# Reading a Helical Face: A Nanobody Against Ribosomal Protein uL22

Let me open with the chemical problem. Our target is uL22, a protein of the large ribosomal subunit, and the site is mostly helical surface. Greasy side chains, an aromatic ring or two, and charges of both signs sit close together there. A binder has to cover the grease with grease and still give the charged groups suitable partners. How should one small set of loops divide that work?

Our binder is a nanobody, a single antibody domain that reaches its target mainly through three loops, CDR1, CDR2 and CDR3. Here are the two chains, with residues counted sequentially along each.

Target, uL22: MIKKSEMTKKAIAHGKYIRGSASKVRRVLDQIRGKSYRDALIMLEFMPYRSTDPITKVLRSAVANAEHNLGMEPSSLVISSASADNGPVMKRFRPRAQGRAFSIKKQTCHISISVESAPNQTNTEAQN

Starting nanobody: QVQLQESGGGLVQPGGSLRLSCAASGSVSIIDIMGWYRQAPGKQREQVATILYDGSINYADSVKGRFTISRDNAKNTVYLQMNSLKPEDTAVYYCNAGYFDSRFRLERSWGQGTQVTVSS

Backbone model:
Amino acid sequence: MIKKSEMTKKAIAHGKYIRGSASKVRRVLDQIRGKSYRDALIMLEFMPYRSTDPITKVLRSAVANAEHNLGMEPSSLVISSASADNGPVMKRFRPRAQGRAFSIKKQTCHISISVESAPNQTNTEAQN
Amino acid sequence: QVQLQESGGGLVQPGGSLRLSCAASGSVSIIDIMGWYRQAPGKQREQVATILYDGSINYADSVKGRFTISRDNAKNTVYLQMNSLKPEDTAVYYCNAGYFDSRFRLERSWGQGTQVTVSS
Repeated sequence: MIKKSEMTKKAIAHGKYIRGSASKVRRVLDQIRGKSYRDALIMLEFMPYRSTDPITKVLRSAVANAEHNLGMEPSSLVISSASADNGPVMKRFRPRAQGRAFSIKKQTCHISISVESAPNQTNTEAQN
Repeated sequence: QVQLQESGGGLVQPGGSLRLSCAASGSVSIIDIMGWYRQAPGKQREQVATILYDGSINYADSVKGRFTISRDNAKNTVYLQMNSLKPEDTAVYYCNAGYFDSRFRLERSWGQGTQVTVSS
């Protein structure tokens, strides 16, 4: 073998400090995990949830990384991992009610999405 | 790039029916997502109904049981049958299409809108 190719690579993208709760985001991520890039995008556009916009952005970034950095075709990509972690809680003021003023806590989260191509689909091609 | 042409709007009495059509044209073989949105004066645009290429359908709660979305994949045309129309259904109705471009990115196109008015 003259040149060693990397058969199984993952591309990852992160979205940090995204407004929203990690648990709501995880429910959406659970539905796209394991799907092809095409099917995941269609599902995200079909869903009525507000949390789909930042997830779509992170997914597109992971696919762009795979295409740009690893030379992968977007049509062959699947979502290999998708996770959300709690981020810092941001405080906001709200209008004063009777008695004390209340701060409003705004949850943030961090989203990570990895994509990969199917490595076994290339094992029938001897040239690389 | 996909161009959308709506038709079928008009003035109708409460309880009446209308059928909207939206034909897509352009150099795209598959339109994955088609749907209808509406915008009443002074309100935000809202989803009415969406249909996927495989036939999966979503409706807004306010139109369930009264509206029926369908599509003809061979013609790239989506239809909205609106029955039991109410004054609250008065709005400009917009067609929307989602499709993958040559770089395999999901793009969206909008029609110009067709007016539906439900009034005595």

Everything that follows is computed: the structures are models, and each verdict comes from a prediction model's score of the interface, not from an experiment. Whether any of these designs binds in a test tube is unknown.

In the starting model, D32 in CDR1 forms a salt bridge with target R38, and I33 beside it covers target I42 and E45. In CDR2, T50, L52, S56 and N58 gather around target F46. In CDR3, F100 and F104 lie over the stretch from target Y37 to I42, with F104 also reaching P74 and S75. Further along CDR3, L106 touches target L41 and E45, and R108 pairs with the negative charge of E45.

We change one or two residues at a time, always starting from the best design so far. Try to guess each result before I give it.

## CDR1 and CDR3 around target R38

The first variant carries the mutation D32N, in CDR1. If the binder takes on D32N, its predicted engagement with the target will likely be impaired, so the starting design stays the best so far. D32 begins with a salt bridge to target R38 and contact with target I42. The model does not place N32 reliably, so we cannot read its new contacts. Asparagine is close to aspartate in size but has no charge, and the likely reason for the drop is that it cannot answer the positive charge of R38.

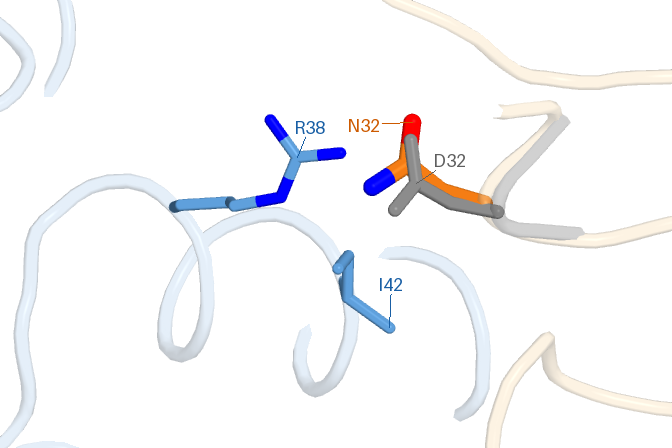
D32N in close-up, laid onto the earlier design's pose, with the old side chain in gray, the new one in orange, and target residues R38 and I42 in blue. Only one of the repeated predictions is pictured each time, with dashes for its possible hydrogen bonds; the description keeps to bonds found in a majority of the models.

The next variant makes two mutations in CDR3, F100W and F104M. The entry for this pair reads: binder likely much looser than the best design so far. The starting design is kept. F100 touches target R38, L41 and I42, while F104 covers Y37, R38, P74 and S75. Neither replacement gets a trustworthy position in the model. One mutation enlarges an aromatic side chain and the other removes an aromatic ring, but since they arrive together, we cannot say which does the damage.

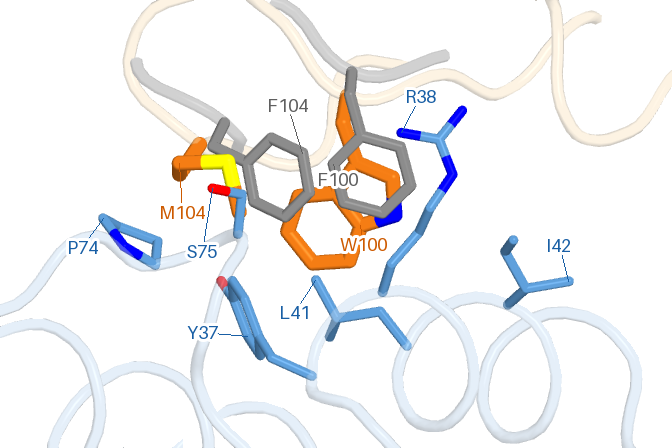
F100W and F104M, laid onto the earlier design's pose, with target residues Y37, R38, L41, I42, P74 and S75.

Now position 100 alone, with F100I. This mutation likely favors complex formation, a plain predicted gain, and it becomes the best design so far. I100 keeps its contacts with target R38 and I42 but gives up L41. Its neighbor F104 picks up L41, and the backbone of F104 gains a hydrogen bond to target R60. L106 loses its own contact with L41. Isoleucine is greasy like phenylalanine but smaller, and perhaps that leaves F104 room to settle more fully on the target.

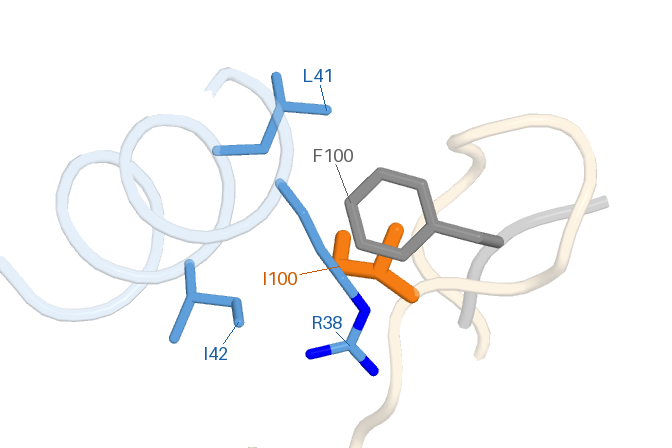
F100I in close-up, with target residues R38, L41 and I42.

The following variant puts the ring back at 100 and changes its neighbor: I100F with F104L. With both in the binder, it is likely a far poorer binder than the best design so far, and I100 and F104 stay. Before the change, I100 rests on target R38 and I42, and F104 spans Y37, R38, L41, P74 and S75 while its backbone bonds to R60. Afterward, neither new side chain is placed with confidence. I100F simply undoes the previous gain, so some loss is expected from that alone. The size of this one hints that leucine, greasy but without a ring, is a poor stand-in for F104, though the pair does not prove it.

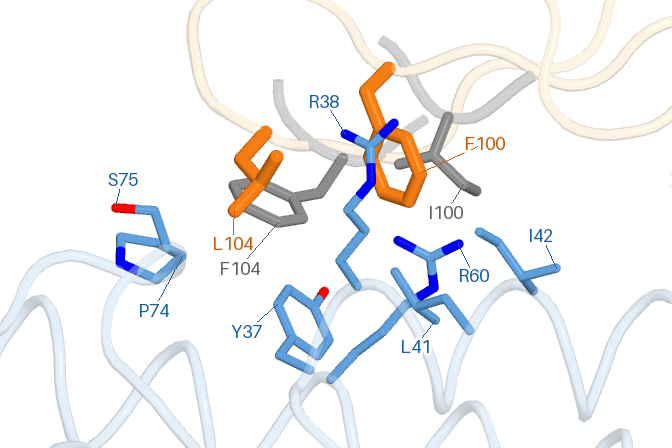
I100F and F104L in close-up, with target residues Y37, R38, L41, I42, R60, P74 and S75.

Here is I100F again, this time with E107K, further along CDR3. Predicted binding of the target by this binder after the two mutations deteriorates, plainly rather than drastically, and the best design so far does not change. F100 regains target L41 alongside R38 and I42, and L106 touches L41 again. But F104 loses L41, and its backbone loses the hydrogen bond to R60. Position 107 has no lasting contact with the target as either glutamate or lysine. Undoing F100I may be enough to explain the loss, though lysine's share is not isolated.

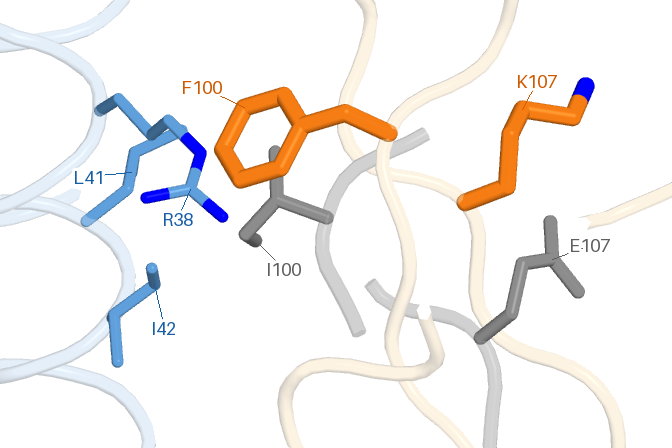
I100F and E107K in close-up, with target residues R38, L41 and I42.

## CDR2 over target F46, and the CDR3 positions behind it

We move to S29D in CDR1, paired with S56L in CDR2. If S29D and S56L are made, the binder is predicted to bind the target better, and the pair is carried forward. Residue 29 has no lasting contact with the target before or after. At 56, serine already lies against target F46, and leucine covers both F46 and M43. A larger, greasier side chain suits those two neighbors, so S56L is the easier half to explain. Still, the mutations came together, and a contribution from D29 cannot be excluded.

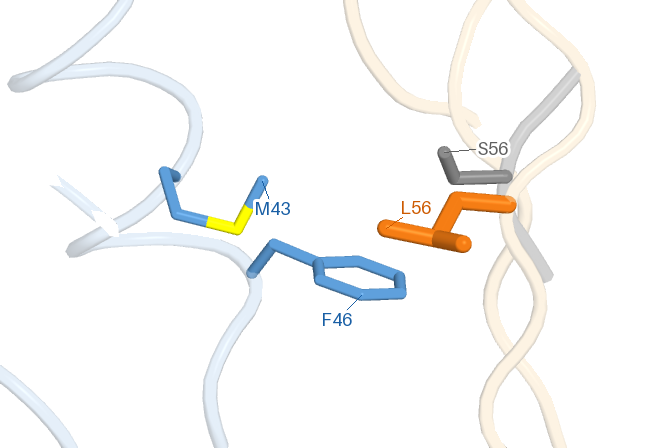
S56L in close-up, with target residues M43 and F46.

The next variant is G98A, near the start of CDR3. If the binder takes on G98A, its engagement with the target will likely be enhanced, and the mutation joins the best design so far. The change adds a single methyl group, and neither G98 nor A98 holds a contact with the target. The contacts do not explain this gain, so I leave it unexplained.

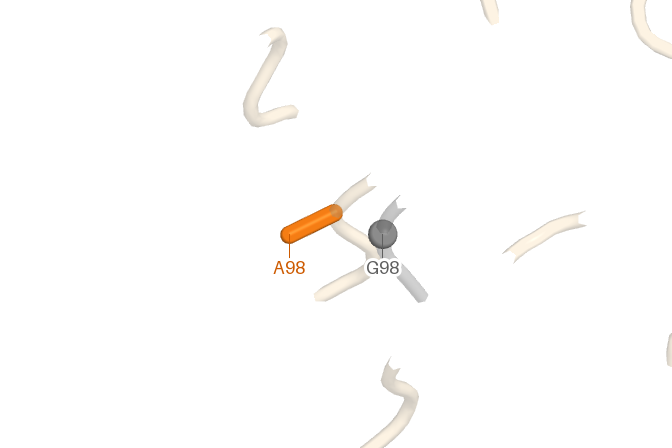
G98A in close-up, with no target residue close enough to be drawn.

Now L56I in CDR2 goes in together with R105K in CDR3. The entry reads: binder likely on par with the best design so far, which is therefore kept. L56 covers target F46, and I56 does the same. R105 only grazes target R60, and K105 loses even that. One swap trades grease for grease of the same size, and the other keeps a positive charge, so a level result makes chemical sense.

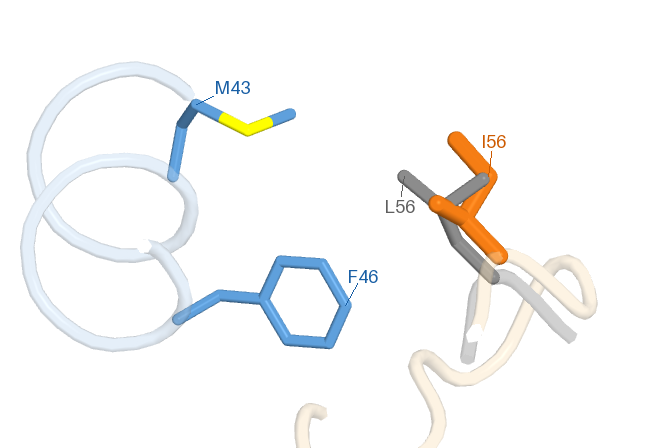
L56I in close-up, with target residues M43 and F46.

Next comes N58R, also in CDR2. This mutation likely leaves complex formation unaffected, and N58 stays in the best design so far. The N58 side chain makes a hydrogen bond to the backbone of target F46 and rests against that residue. R58 does both and also reaches target P48. The longer side chain finds an extra neighbor, yet the prediction shows no clear benefit. A new contact is not automatically a better interface.

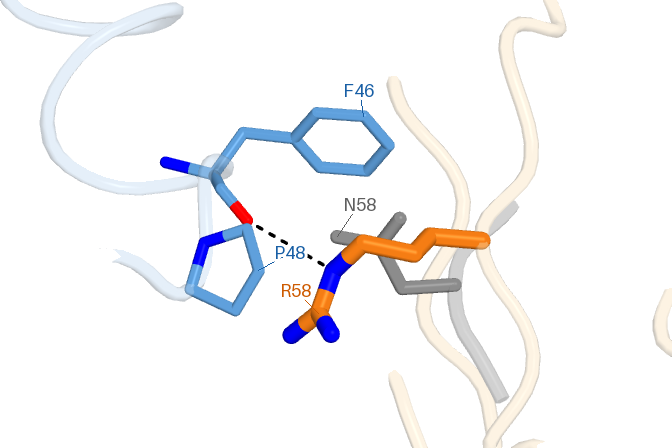
N58R in close-up, with target residues F46 and P48.

Back in CDR3, we try E107L by itself. With E107L in the binder, it is likely on par with the best design so far, and E107 is retained. Neither glutamate nor leucine makes a lasting contact with the target here. With no partner nearby, the exchange of a charge for grease probably has little to act on.

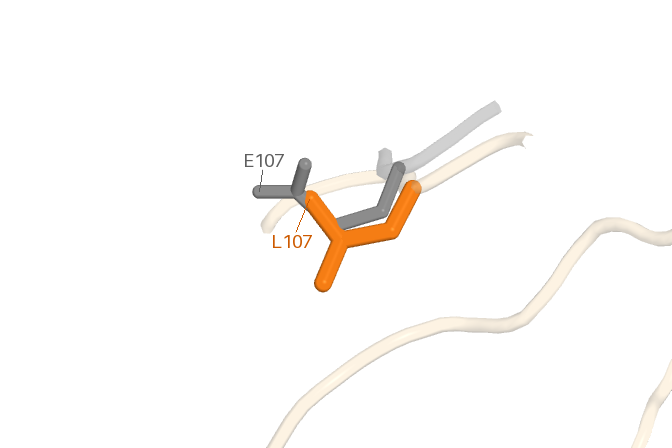
E107L in close-up, with no target residue close enough to be drawn.

## Between target E45 and F46

This variant pairs T50S in CDR2 with L106P in CDR3. Predicted binding of the target by this binder after both mutations remains comparable, so neither is carried forward. T50 touches target F46, but the smaller S50 does not. L106 touches target E45, and P106 touches both E45 and F46. Around them, I33 lets go of E45, while L52 and L56 let go of F46. In exchange, A98 and I100 now meet F46, and the R108 side chain gains a hydrogen bond to the backbone of E45. Losses and gains may roughly cancel, but the pair does not tell us what either mutation does alone.

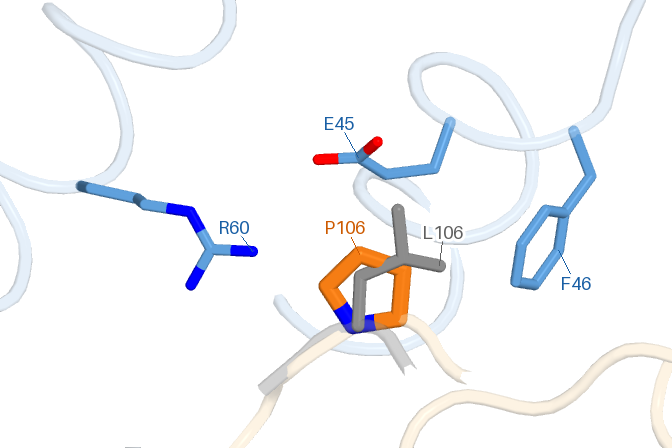
L106P in close-up, with target residues E45, F46 and R60.

Next is S102E, in the middle of CDR3. If S102E is made, the binder is predicted to bind the target about equally well, and S102 stays. Neither version of residue 102 holds a target contact. Elsewhere, R108 no longer rests against target E45, though their salt bridge remains. The new negative charge has no target partner in the model, which fits a flat result.

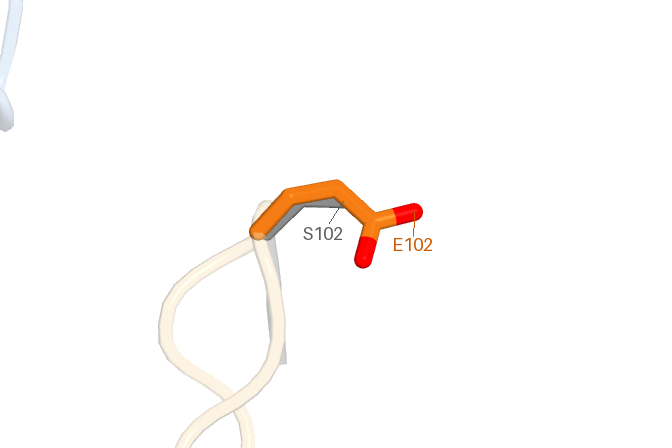
S102E in close-up, with no target residue close enough to be drawn.

Two CDR2 mutations come next, T50Y and L52Q. If the binder takes on both, its engagement with the target will likely be severely impaired, and the best design so far stands. Y50 still covers target F46, as T50 did, but Q52 loses the F46 contact that L52 had. The disturbance spreads: I33 loses E45, L56 loses F46, and N58 loses its hydrogen bond to the F46 backbone. Polar glutamine is a plausible culprit beside an aromatic ring, but bulky Y50 could share the blame.

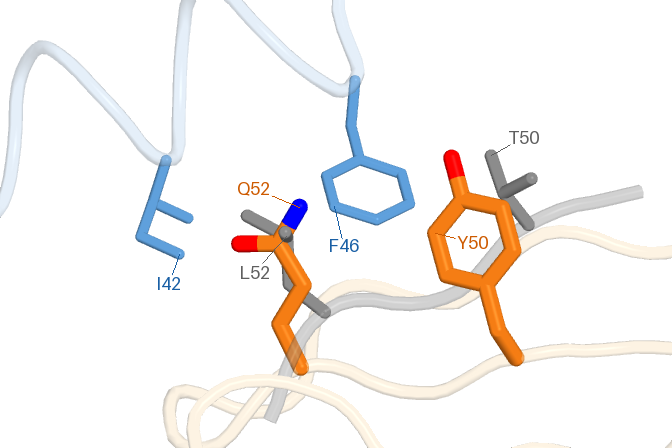
T50Y and L52Q in close-up, with target residues I42 and F46.

So what happens when position 52 changes alone, with L52H? The entry reads: binder likely much looser than the best design so far, and L52 is kept. H52 still touches target F46, just as L52 did. But T50 loses its hold on F46, and the backbone of I100 loses a hydrogen bond to target R38. Histidine is more polar than leucine, and that is probably a poor match for this greasy spot. With T50 left intact, the case for leucine at 52 is now much clearer.

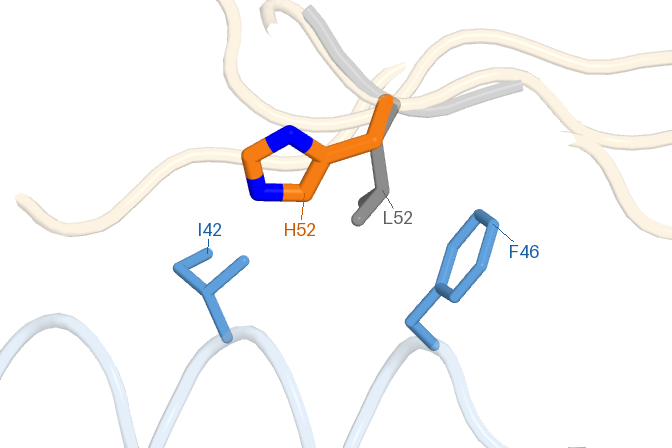
L52H in close-up, with target residues I42 and F46.

Another CDR2 position follows, with I57T. The mutation likely leaves complex formation unaffected, and I57 remains. Both I57 and T57 merely brush target F46, while R108 loses its packing against target E45 but keeps the salt bridge. A side chain this marginal probably has little influence, whether greasy or polar.

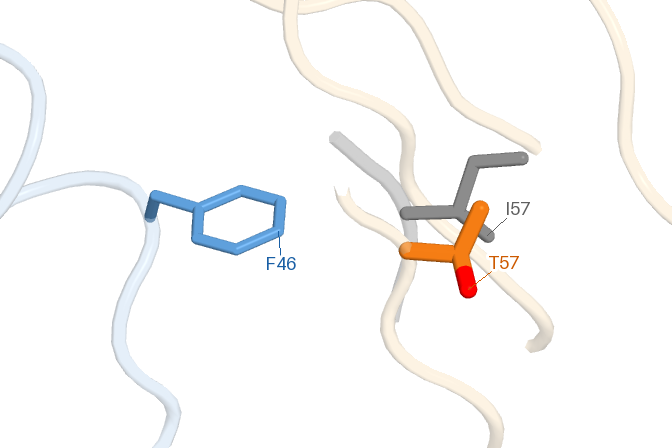
I57T in close-up, with target residue F46.

## CDR1 and target R38 once more

We return to CDR1 with D32Y. With D32Y in the binder, it is likely a far poorer binder than the best design so far, and D32 stays. The original aspartate holds its salt bridge to target R38 and its contact with I42. The model cannot place Y32 with confidence. Tyrosine, like asparagine, brings no negative charge for R38, and it is also much bulkier, which may be why the predicted loss is larger this time.

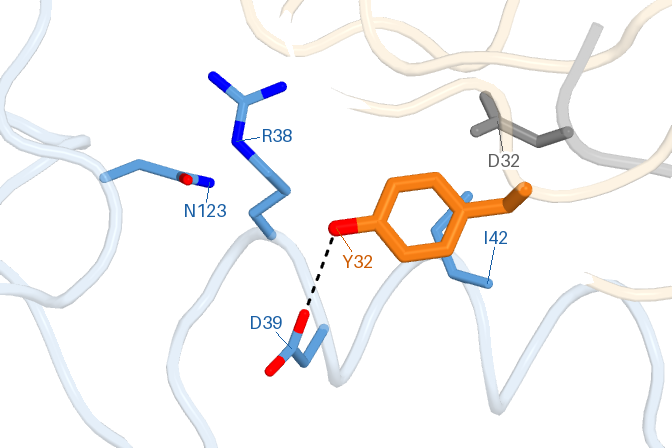
D32Y in close-up, with target residues R38, D39, I42 and N123.

## What this target wants from a binder

That was the last variant. The overall best design carries S29D, S56L, G98A and F100I, and it is predicted to be far better than the starting nanobody.

Final nanobody: QVQLQESGGGLVQPGGSLRLSCAASGSVDIIDIMGWYRQAPGKQREQVATILYDGLINYADSVKGRFTISRDNAKNTVYLQMNSLKPEDTAVYYCNAAYIDSRFRLERSWGQGTQVTVSS

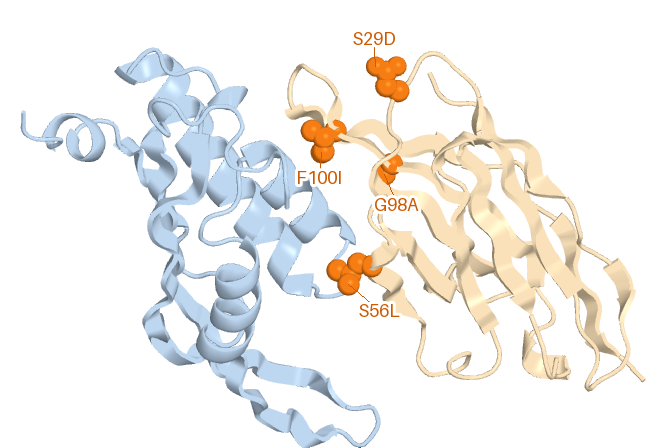
The whole final complex, with the target in pale blue, the binder in pale orange, and the side chains that differ from the start shown as orange spheres.

What do the predictions favor? At 32, a negative charge facing target R38: both neutral replacements lose, and the bulky one loses more. At 52, leucine against target F46: histidine alone is very costly, and glutamine appears only in a failing pair. At 56, a greasy side chain: leucine arrives with a gain shared with S29D, and isoleucine holds level alongside R105K.

In CDR3, isoleucine is favored over phenylalanine at 100, beside an F104 that spreads across the helix and on to P74 and S75. Keeping the ring at 104 looks prudent, although methionine and leucine were tried there only in pairs. Alanine at 98 is favored for reasons the contacts do not show. R108 keeps its salt bridge with target E45 in the final model, and since it was never changed, its importance is untested.

Other places look forgiving. Position 58 accepts asparagine or arginine, both of which hold the F46 backbone, while 57, 102 and 107 each accept a change that leaves the prediction level. Serine at 50 and proline at 106 are tolerated together, which says less about either one alone.

The advice, then, is to keep the negative charge opposite R38, keep grease over F46, and avoid polar replacements at 52. And be wary of counting contacts: N58R gains one without a predicted benefit, while G98A gains none and is still predicted to help.